Designing an antibody against glutaredoxin

The target is a eukaryotic glutaredoxin: MALLKAKEIVDSNAVVVFSKSYCPFCSKVKKLLAELGASFRAVELDVEGDGSEIQAALAEWTGQRTVPNVFIGGKHIGGCDATTGIHKEGKLVPLLTEAGAVA

The starting antibody Fv, with heavy (HC) and light (LC) chains each numbered sequentially: VH: EVQLVESGGALVQPGRSLRLSCAASGFTFSDNFMHWVRQAPGKGLEWVSGISDDGGDKGYADSVKGRFTISRDNAKNSLYLQVNSLRAEDTALYYCVKVNADYDPDSGEFFNFDYWGQGTLVTVSS VL: DIVMTQFPLSLPVTPGEPASISCRSSQSLLQDNGASPLDWYLQKPGQSPQLLIYLASNRASGVPDRFSGSGSGTDFTLKISRVEAEDVGVYYCMQVDLKITFGQGTRLEIK

Folding the sequences together gives this model.
């Protein structure tokens, strides 16, 4: 159930950030995406009733238990350092554009 | 020097409301996540709520969800906790807490609670 | 929620002797990078809590090297190599993996 739910969320949104509302690095990624004008969906695992199950499913599916856990165009990008890293390399905006998250 | 000074705690009857405040100084308040942690008399620590640096993200413990509201005013360097529908089990010393968030090459991104205020006491008694 | 369980709850120690405090989480805290987001705090009598150890094993600034943390996943230990009178207080472990929860505390006392 949780894995199917996570996959459906990822498949139905150009960008997904699995997040926790108290996490500073989740906030950093969300702000970066917003500054770039990207459309994204944040899923706050600490607010979701099934957040623990979703986190476990993401760990099994992607190998990443930590948040932020970022997907662009259905592809697993990684956490805050991975997302900011590909941005530093000039590759984040092209990925967002290809996924249809930015104009 | 980082200082966090809580106020607004009082003795109140069940069902009443209070607004707790925390005045912050000695750091850039608007760059920092802030939290409330409480401690019932003679008991351990319990996380209550957290708020992001711009106030855009808020989190609550299940025990207070729907009754407590965290907020901040970055222009006044102040953190707030509106505590509604108070119950006997909410009796506690309420601490204002500053988040430290950083990066370590070996351990990655992390955060912890590096500074705590002295607390403000809320007593709920009929 | 993740339950954090500490043992012992009360720890009388003779000054100069070592002390060991355990913390167990109900679920693994191990992250993909090998870190565990587990902190230790000390609350001295009449004082607010203060950070001692973060990420299971890193000492916070100003914390004496007689304090050390170890462990990962579900089992964590705080050790004091030689207890001093100023170390008296209640030690709490805290996890930040899913929500934030504390252990029930270990009261360290001089006997």

Nothing here is measured in a laboratory, and every structure and outcome is a computed prediction.

1. Q: Can LC K99R, in CDR-L3, be regarded as beneficial for engaging the target? A: No, it is predicted to be inconsequential. Both lysine and arginine pack against target D46 and hydrogen-bond through their backbone to target Y22. Arginine adds a hydrogen bond to the D46 backbone, but either long, positive side chain seems to serve here. The starting design stays.

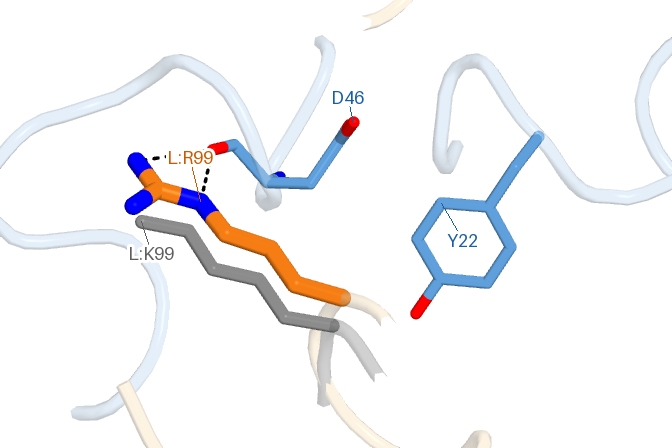
LC K99R beside target Y22 and D46, with the old side chain gray, the new one orange and target residues blue. These views use one predicted model apiece and draw its polar contacts as dashes; the text goes by what most predictions agree on, which may be fewer bonds.

2. Q: Does LC D32E, in CDR-L1, do anything to binding at all? A: Yes, it strengthens predicted binding. Aspartate only rests against Q64 in a target loop. Glutamate keeps that contact, packs on target T66, and hydrogen-bonds to both T66 and the backbone of target R65. The extra methylene probably brings the carboxylate within reach of these partners. This becomes the best design so far.

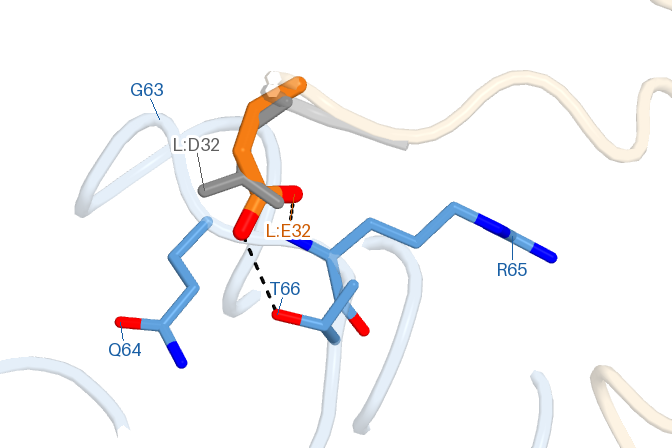
LC D32E with target G63, Q64, R65 and T66.

3. Q: Suppose someone swapped in HC D102G and HC Y103K, both in CDR-H3, along with LC K99R. Would that be an upgrade for binding? A: Yes, a predicted upgrade. HC Y103 only grazes target D81, whereas lysine packs against it and forms a salt bridge. HC position 102 brushes target F25 before and after, LC R99 again reaches the target D46 backbone, and HC E109 loses contact with target C80. The new charge pair is a plausible cause, but this trial cannot divide the credit. All three mutations are carried forward.

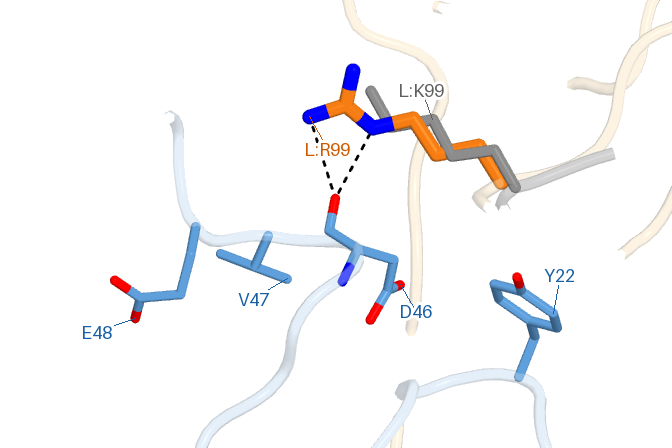
LC K99R with target Y22, D46, V47 and E48.

4. Q: Is binding to the target worse or better with HC D53L, in CDR-H2? A: Much worse, by prediction. Aspartate forms a salt bridge with K31 on a target helix, while uncharged leucine finds no lasting partner. Contacts shift elsewhere too, with LC V96 and LC D97 losing backbone hydrogen bonds to target Y22. The charge pair probably helps seat the antibody, and the aspartate stays.

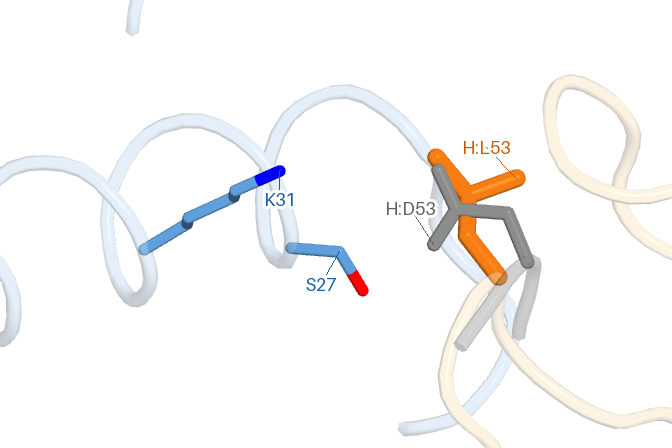
HC D53L with target S27 and K31.

5. Q: What happens to binding in the HC E109F variant, in CDR-H3? A: Predicted binding falls sharply. Glutamate lies against target F25, close to the like charge of target D81. Phenylalanine removes that apparent repulsion and packs on both target P24 and F25. This looks attractive, so the contacts do not explain the loss. The mutation is dropped.

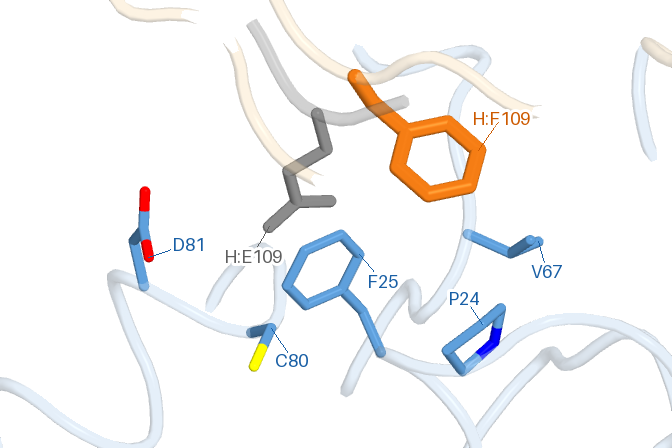
HC E109F with target P24, F25, V67, C80 and D81.

6. Q: Can HC F111Y, in CDR-H3, be regarded as beneficial? A: No, it is predicted to be highly detrimental. Both rings pack against target Y22 and P24, and tyrosine adds a hydrogen bond to the Y22 backbone. However, HC A101 loses its packing on P24, and LC I100 its packing on Y22. Making room for the hydroxyl may disturb a snug fit. Phenylalanine stays.

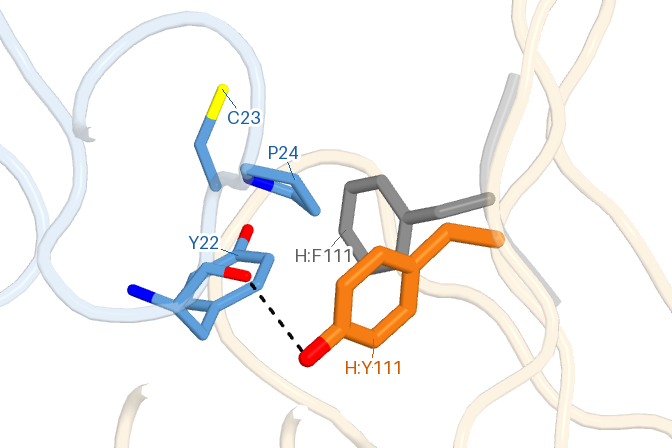
HC F111Y with target Y22, C23 and P24.

7. Q: Does combining HC G102D, LC E32D and LC R99H do anything to binding? A: Yes, it greatly weakens predicted binding. LC D32 still reaches target Q64 and the R65 backbone, but lets go of target T66. LC H99 lacks arginine's hydrogen bond to the target D46 backbone, and HC D102 loses glycine's faint touch on target F25. Shorter reach at the LC positions may be responsible, though no mutation is isolated here. None is kept.

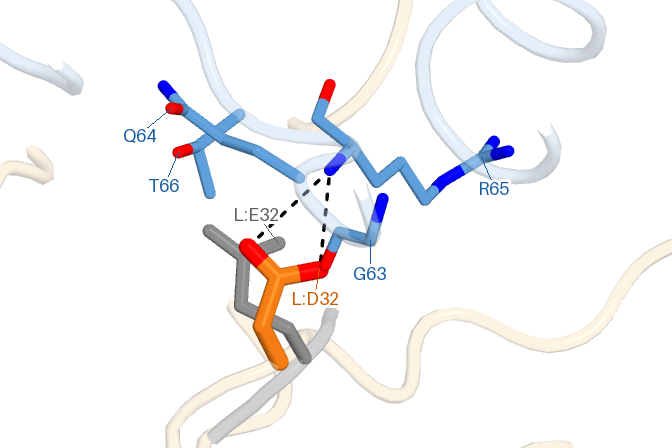
LC E32D with target G63, Q64, R65 and T66.

8. Q: Suppose someone swapped in HC D57S, in CDR-H2. Would that be an upgrade? A: No, a predicted downgrade. Aspartate forms a salt bridge with target K30 while sitting near the negative target E44. Serine gives up both the attraction and the repulsion and rests against target S21, while LC V96 and LC D97 lose backbone hydrogen bonds to target Y22. The salt bridge appears to be worth the nearby like charge, and aspartate stays.

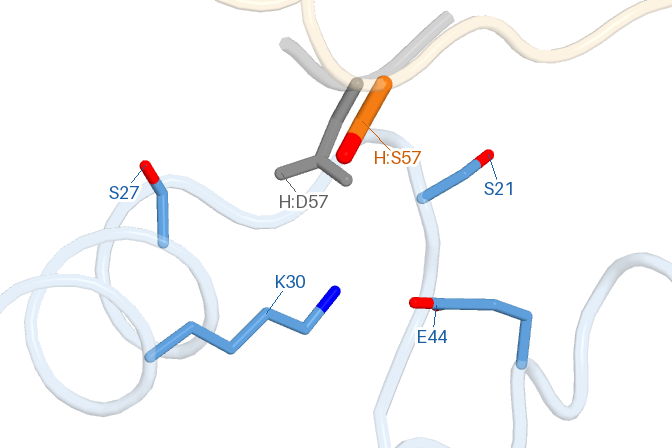
HC D57S with target S21, S27, K30 and E44.

9. Q: Is binding worse or better with HC K58G, LC L30P and LC L98G together? A: Far worse, as modelled. The glycines make backbone hydrogen bonds, HC G58 to target S21 and LC G98 to target Y22, and the proline packs on target R65 and T66. But leucine's packing on target S52 disappears, LC Q31 leaves T66, and LC E32 loses target Q64 and the R65 backbone. Glycine and proline can reshape loops, which might explain this, but the blame cannot be assigned. All are discarded.

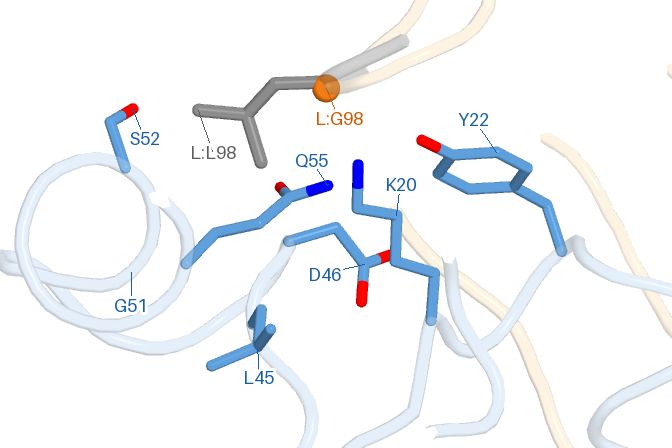
LC L98G with target K20, Y22, L45, D46, G51, S52 and Q55.

10. Q: What happens to binding in the HC D54T variant, in CDR-H2? A: It is expected to go down. Like its neighbor HC D53, this aspartate forms a salt bridge with target K31, which neutral threonine hardly reaches. LC V96 and LC I100 also lose contacts with target Y22. The lysine seems to favor having both acids nearby, so HC D54 remains.

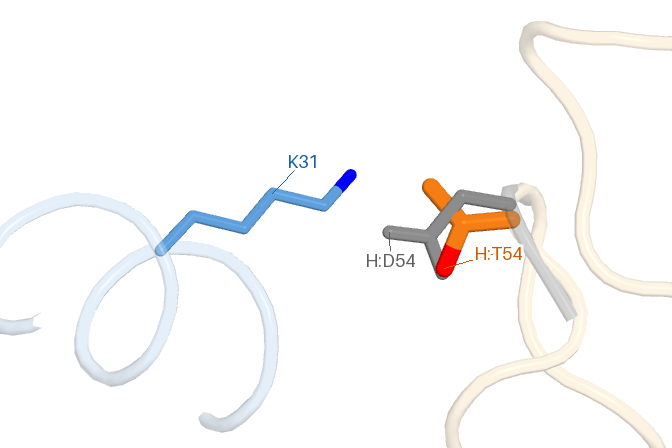
HC D54T with target K31.

11. Q: Can HC F33V, in CDR-H1, be regarded as beneficial? A: No, the prediction is strongly detrimental. Phenylalanine spreads across target Y22, C23, P24 and S27, where a loop runs into a helix. Valine reaches only P24. HC H35 picks up contact with Y22, and backbone hydrogen bonds form to target S21, but these apparently cannot replace a broad ring. Phenylalanine is retained.

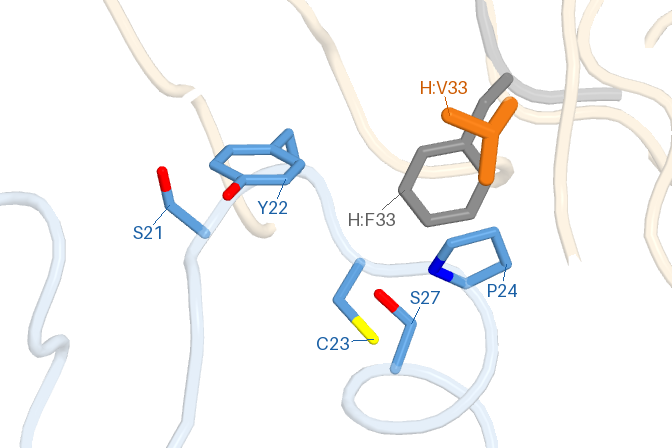
HC F33V with target S21, Y22, C23, P24 and S27.

12. Q: Does LC R99T do anything to binding at all? A: Yes, it weakens modelled binding. The backbone hydrogen bond to target Y22 survives, but threonine neither packs on target D46 nor bonds to its backbone. Since lysine and arginine perform alike in trial 1, length and perhaps positive charge seem to matter more than arginine's particular hydrogen bond. Arginine stays.

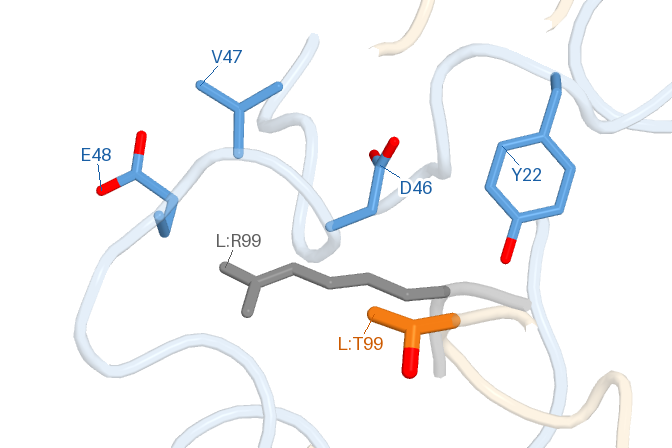
LC R99T with target Y22, D46, V47 and E48.

13. Q: Suppose someone swapped in LC D97I, in CDR-L3. Would that be an upgrade? A: No, a large predicted downgrade. Aspartate forms salt bridges with target K20 and R65, hydrogen-bonds to target Q55, and uses its backbone to bond to K20 and target Y22. With isoleucine, the antibody has no reliably predicted placement. A hydrophobic side chain cannot pair with those charges, so this probably removes an anchor. The mutation is rejected.

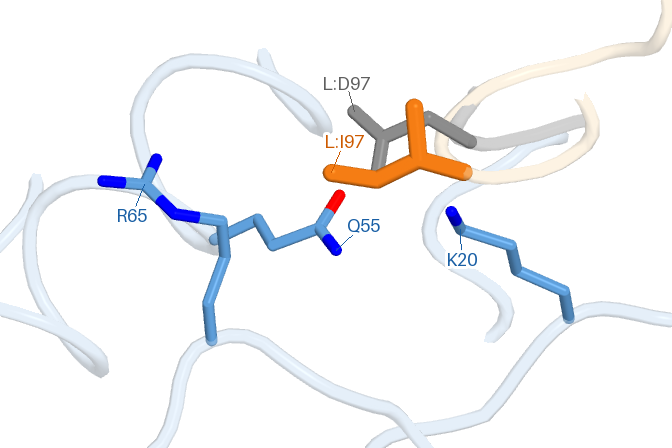
LC D97I with target K20, Q55 and R65.

14. Q: Is binding worse or better with HC E109V? A: Much worse, according to the prediction. Valine keeps the packing on target F25 and removes the like charge near target D81, while LC I100 loses contact with target Y22. A small hydrophobic residue thus fares poorly, as the large one does. Glutamate may support the loop's shape or its charge balance, but the target contacts give no clear reason. It stays.

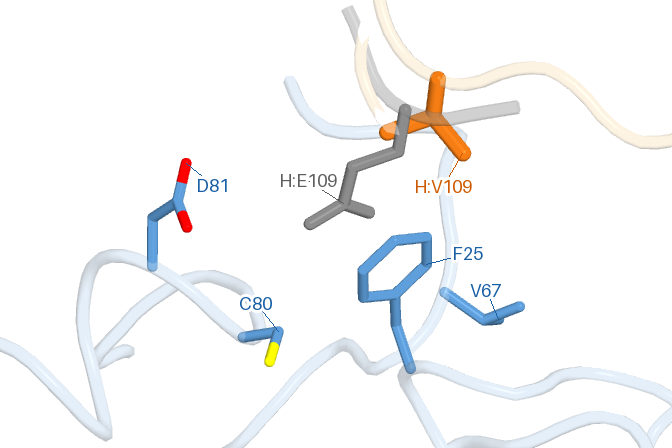
HC E109V with target F25, V67, C80 and D81.

15. Q: What happens to binding with HC G59D, HC E109L and LC D97Q together? A: Predicted binding drops steeply. No dependable arrangement of the complex emerges, so the new contacts cannot be read. The mutations put a charge where glycine skims target S21, replace the glutamate on target F25, and neutralize the partner of target K20 and R65. The last two positions are already known to be sensitive in these predictions, but no single cause is isolated. None is carried forward.

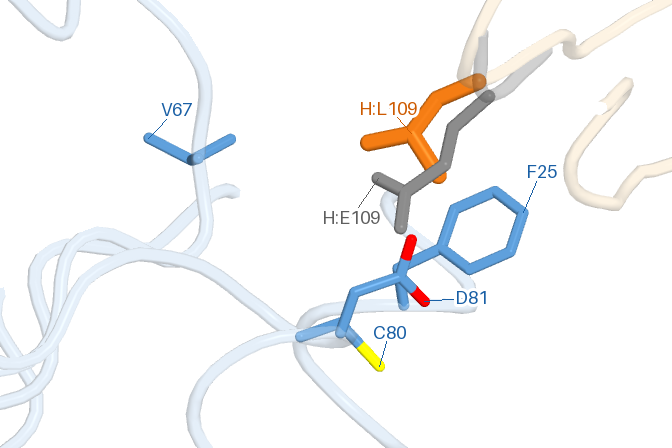
HC E109L, laid onto the earlier design's pose, with target F25, V67, C80 and D81.

16. Q: Can LC E32D on its own be regarded as beneficial? A: No, it is computed to be very detrimental. Aspartate keeps its packing on target Q64 and hydrogen bonds to target T66 and the R65 backbone. It loses the packing on T66 and the bond to that residue's backbone. The charge is unchanged, so reach is the likely difference, in agreement with trial 2. This mutation alone could account for the loss in trial 7. Glutamate stays.

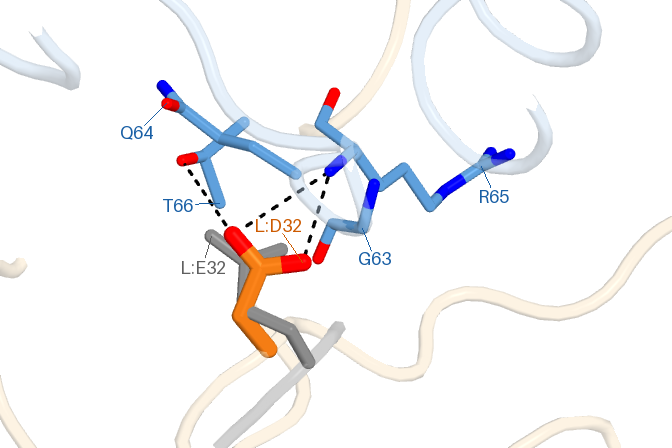
LC E32D with target G63, Q64, R65 and T66.

17. Q: Does HC G59S, in CDR-H2, do anything to binding at all? A: Yes, it strengthens predicted binding. Glycine just skims target S21, while serine lightly touches target S21, Y22 and D46. A small neutral side chain may fill a gap or steady the backbone, though such faint contacts do not establish why it helps. This becomes the best design so far.

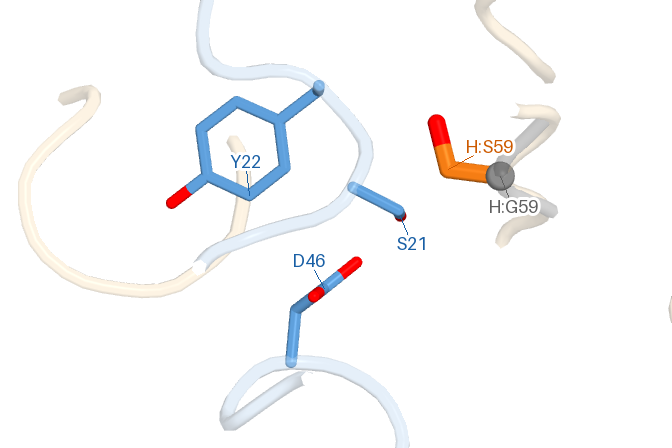
HC G59S with target S21, Y22 and D46.

18. Q: Suppose someone swapped in LC R99T now that HC S59 is present. Would that be an upgrade? A: No, a large predicted downgrade. Arginine's hydrogen bonds to target Y22 and the target D46 backbone both go, leaving threonine only brushing Y22. LC L98 gains contacts with Y22 and target L45, while LC V96 loses its bond to Y22. The loss exceeds that in trial 12 and again suggests a need for a long side chain. Arginine is kept.

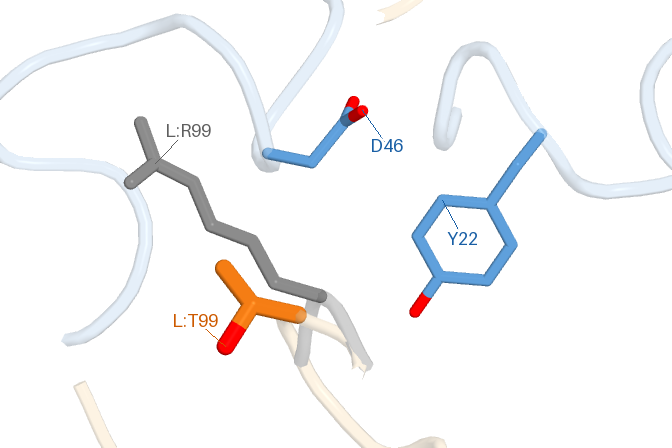
LC R99T with target Y22 and D46.

The best design overall carries HC G59S, HC D102G, HC Y103K, LC D32E and LC K99R. It is predicted to bind far better than the start, with a confidently modelled interface.

Its sequence is: VH: EVQLVESGGALVQPGRSLRLSCAASGFTFSDNFMHWVRQAPGKGLEWVSGISDDGGDKSYADSVKGRFTISRDNAKNSLYLQVNSLRAEDTALYYCVKVNAGKDPDSGEFFNFDYWGQGTLVTVSS VL: DIVMTQFPLSLPVTPGEPASISCRSSQSLLQENGASPLDWYLQKPGQSPQLLIYLASNRASGVPDRFSGSGSGTDFTLKISRVEAEDVGVYYCMQVDLRITFGQGTRLEIK

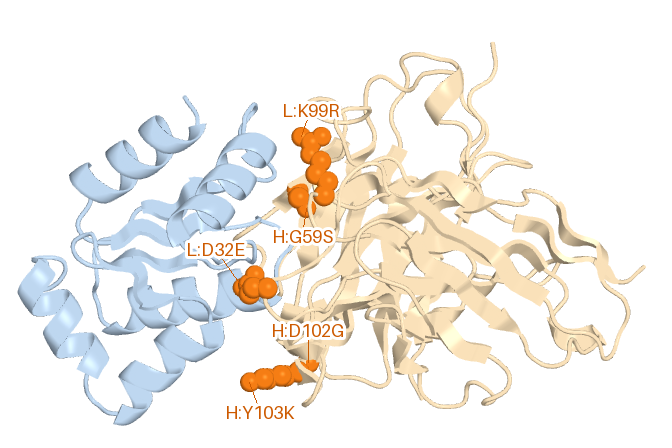
The whole final complex, with the target pale blue, the antibody pale orange and side chains that differ from the start as orange spheres.

What does this target want from a binder? The predictions favor phenylalanines at HC 33 and HC 111 to cover target Y22 and P24, surrounded by well-placed charges. These are aspartate at LC 97 for target K20 and R65, aspartates at HC 53 and HC 54 for target K31, and aspartate at HC 57 for target K30.

They also favor reach, with glutamate at LC 32 for the target loop from Q64 to T66, and arginine or lysine at LC 99 for target D46. Serine suits HC 59. Lysine at HC 103, facing target D81, and glycine at HC 102 are supported only as part of a combination.

The predictions argue against neutralizing those acids, shortening LC 32 or LC 99, shrinking the ring at HC 33 or adding a hydroxyl at HC 111. They also favor keeping HC E109 over a hydrophobic replacement, even though it sits beside a like charge on the target.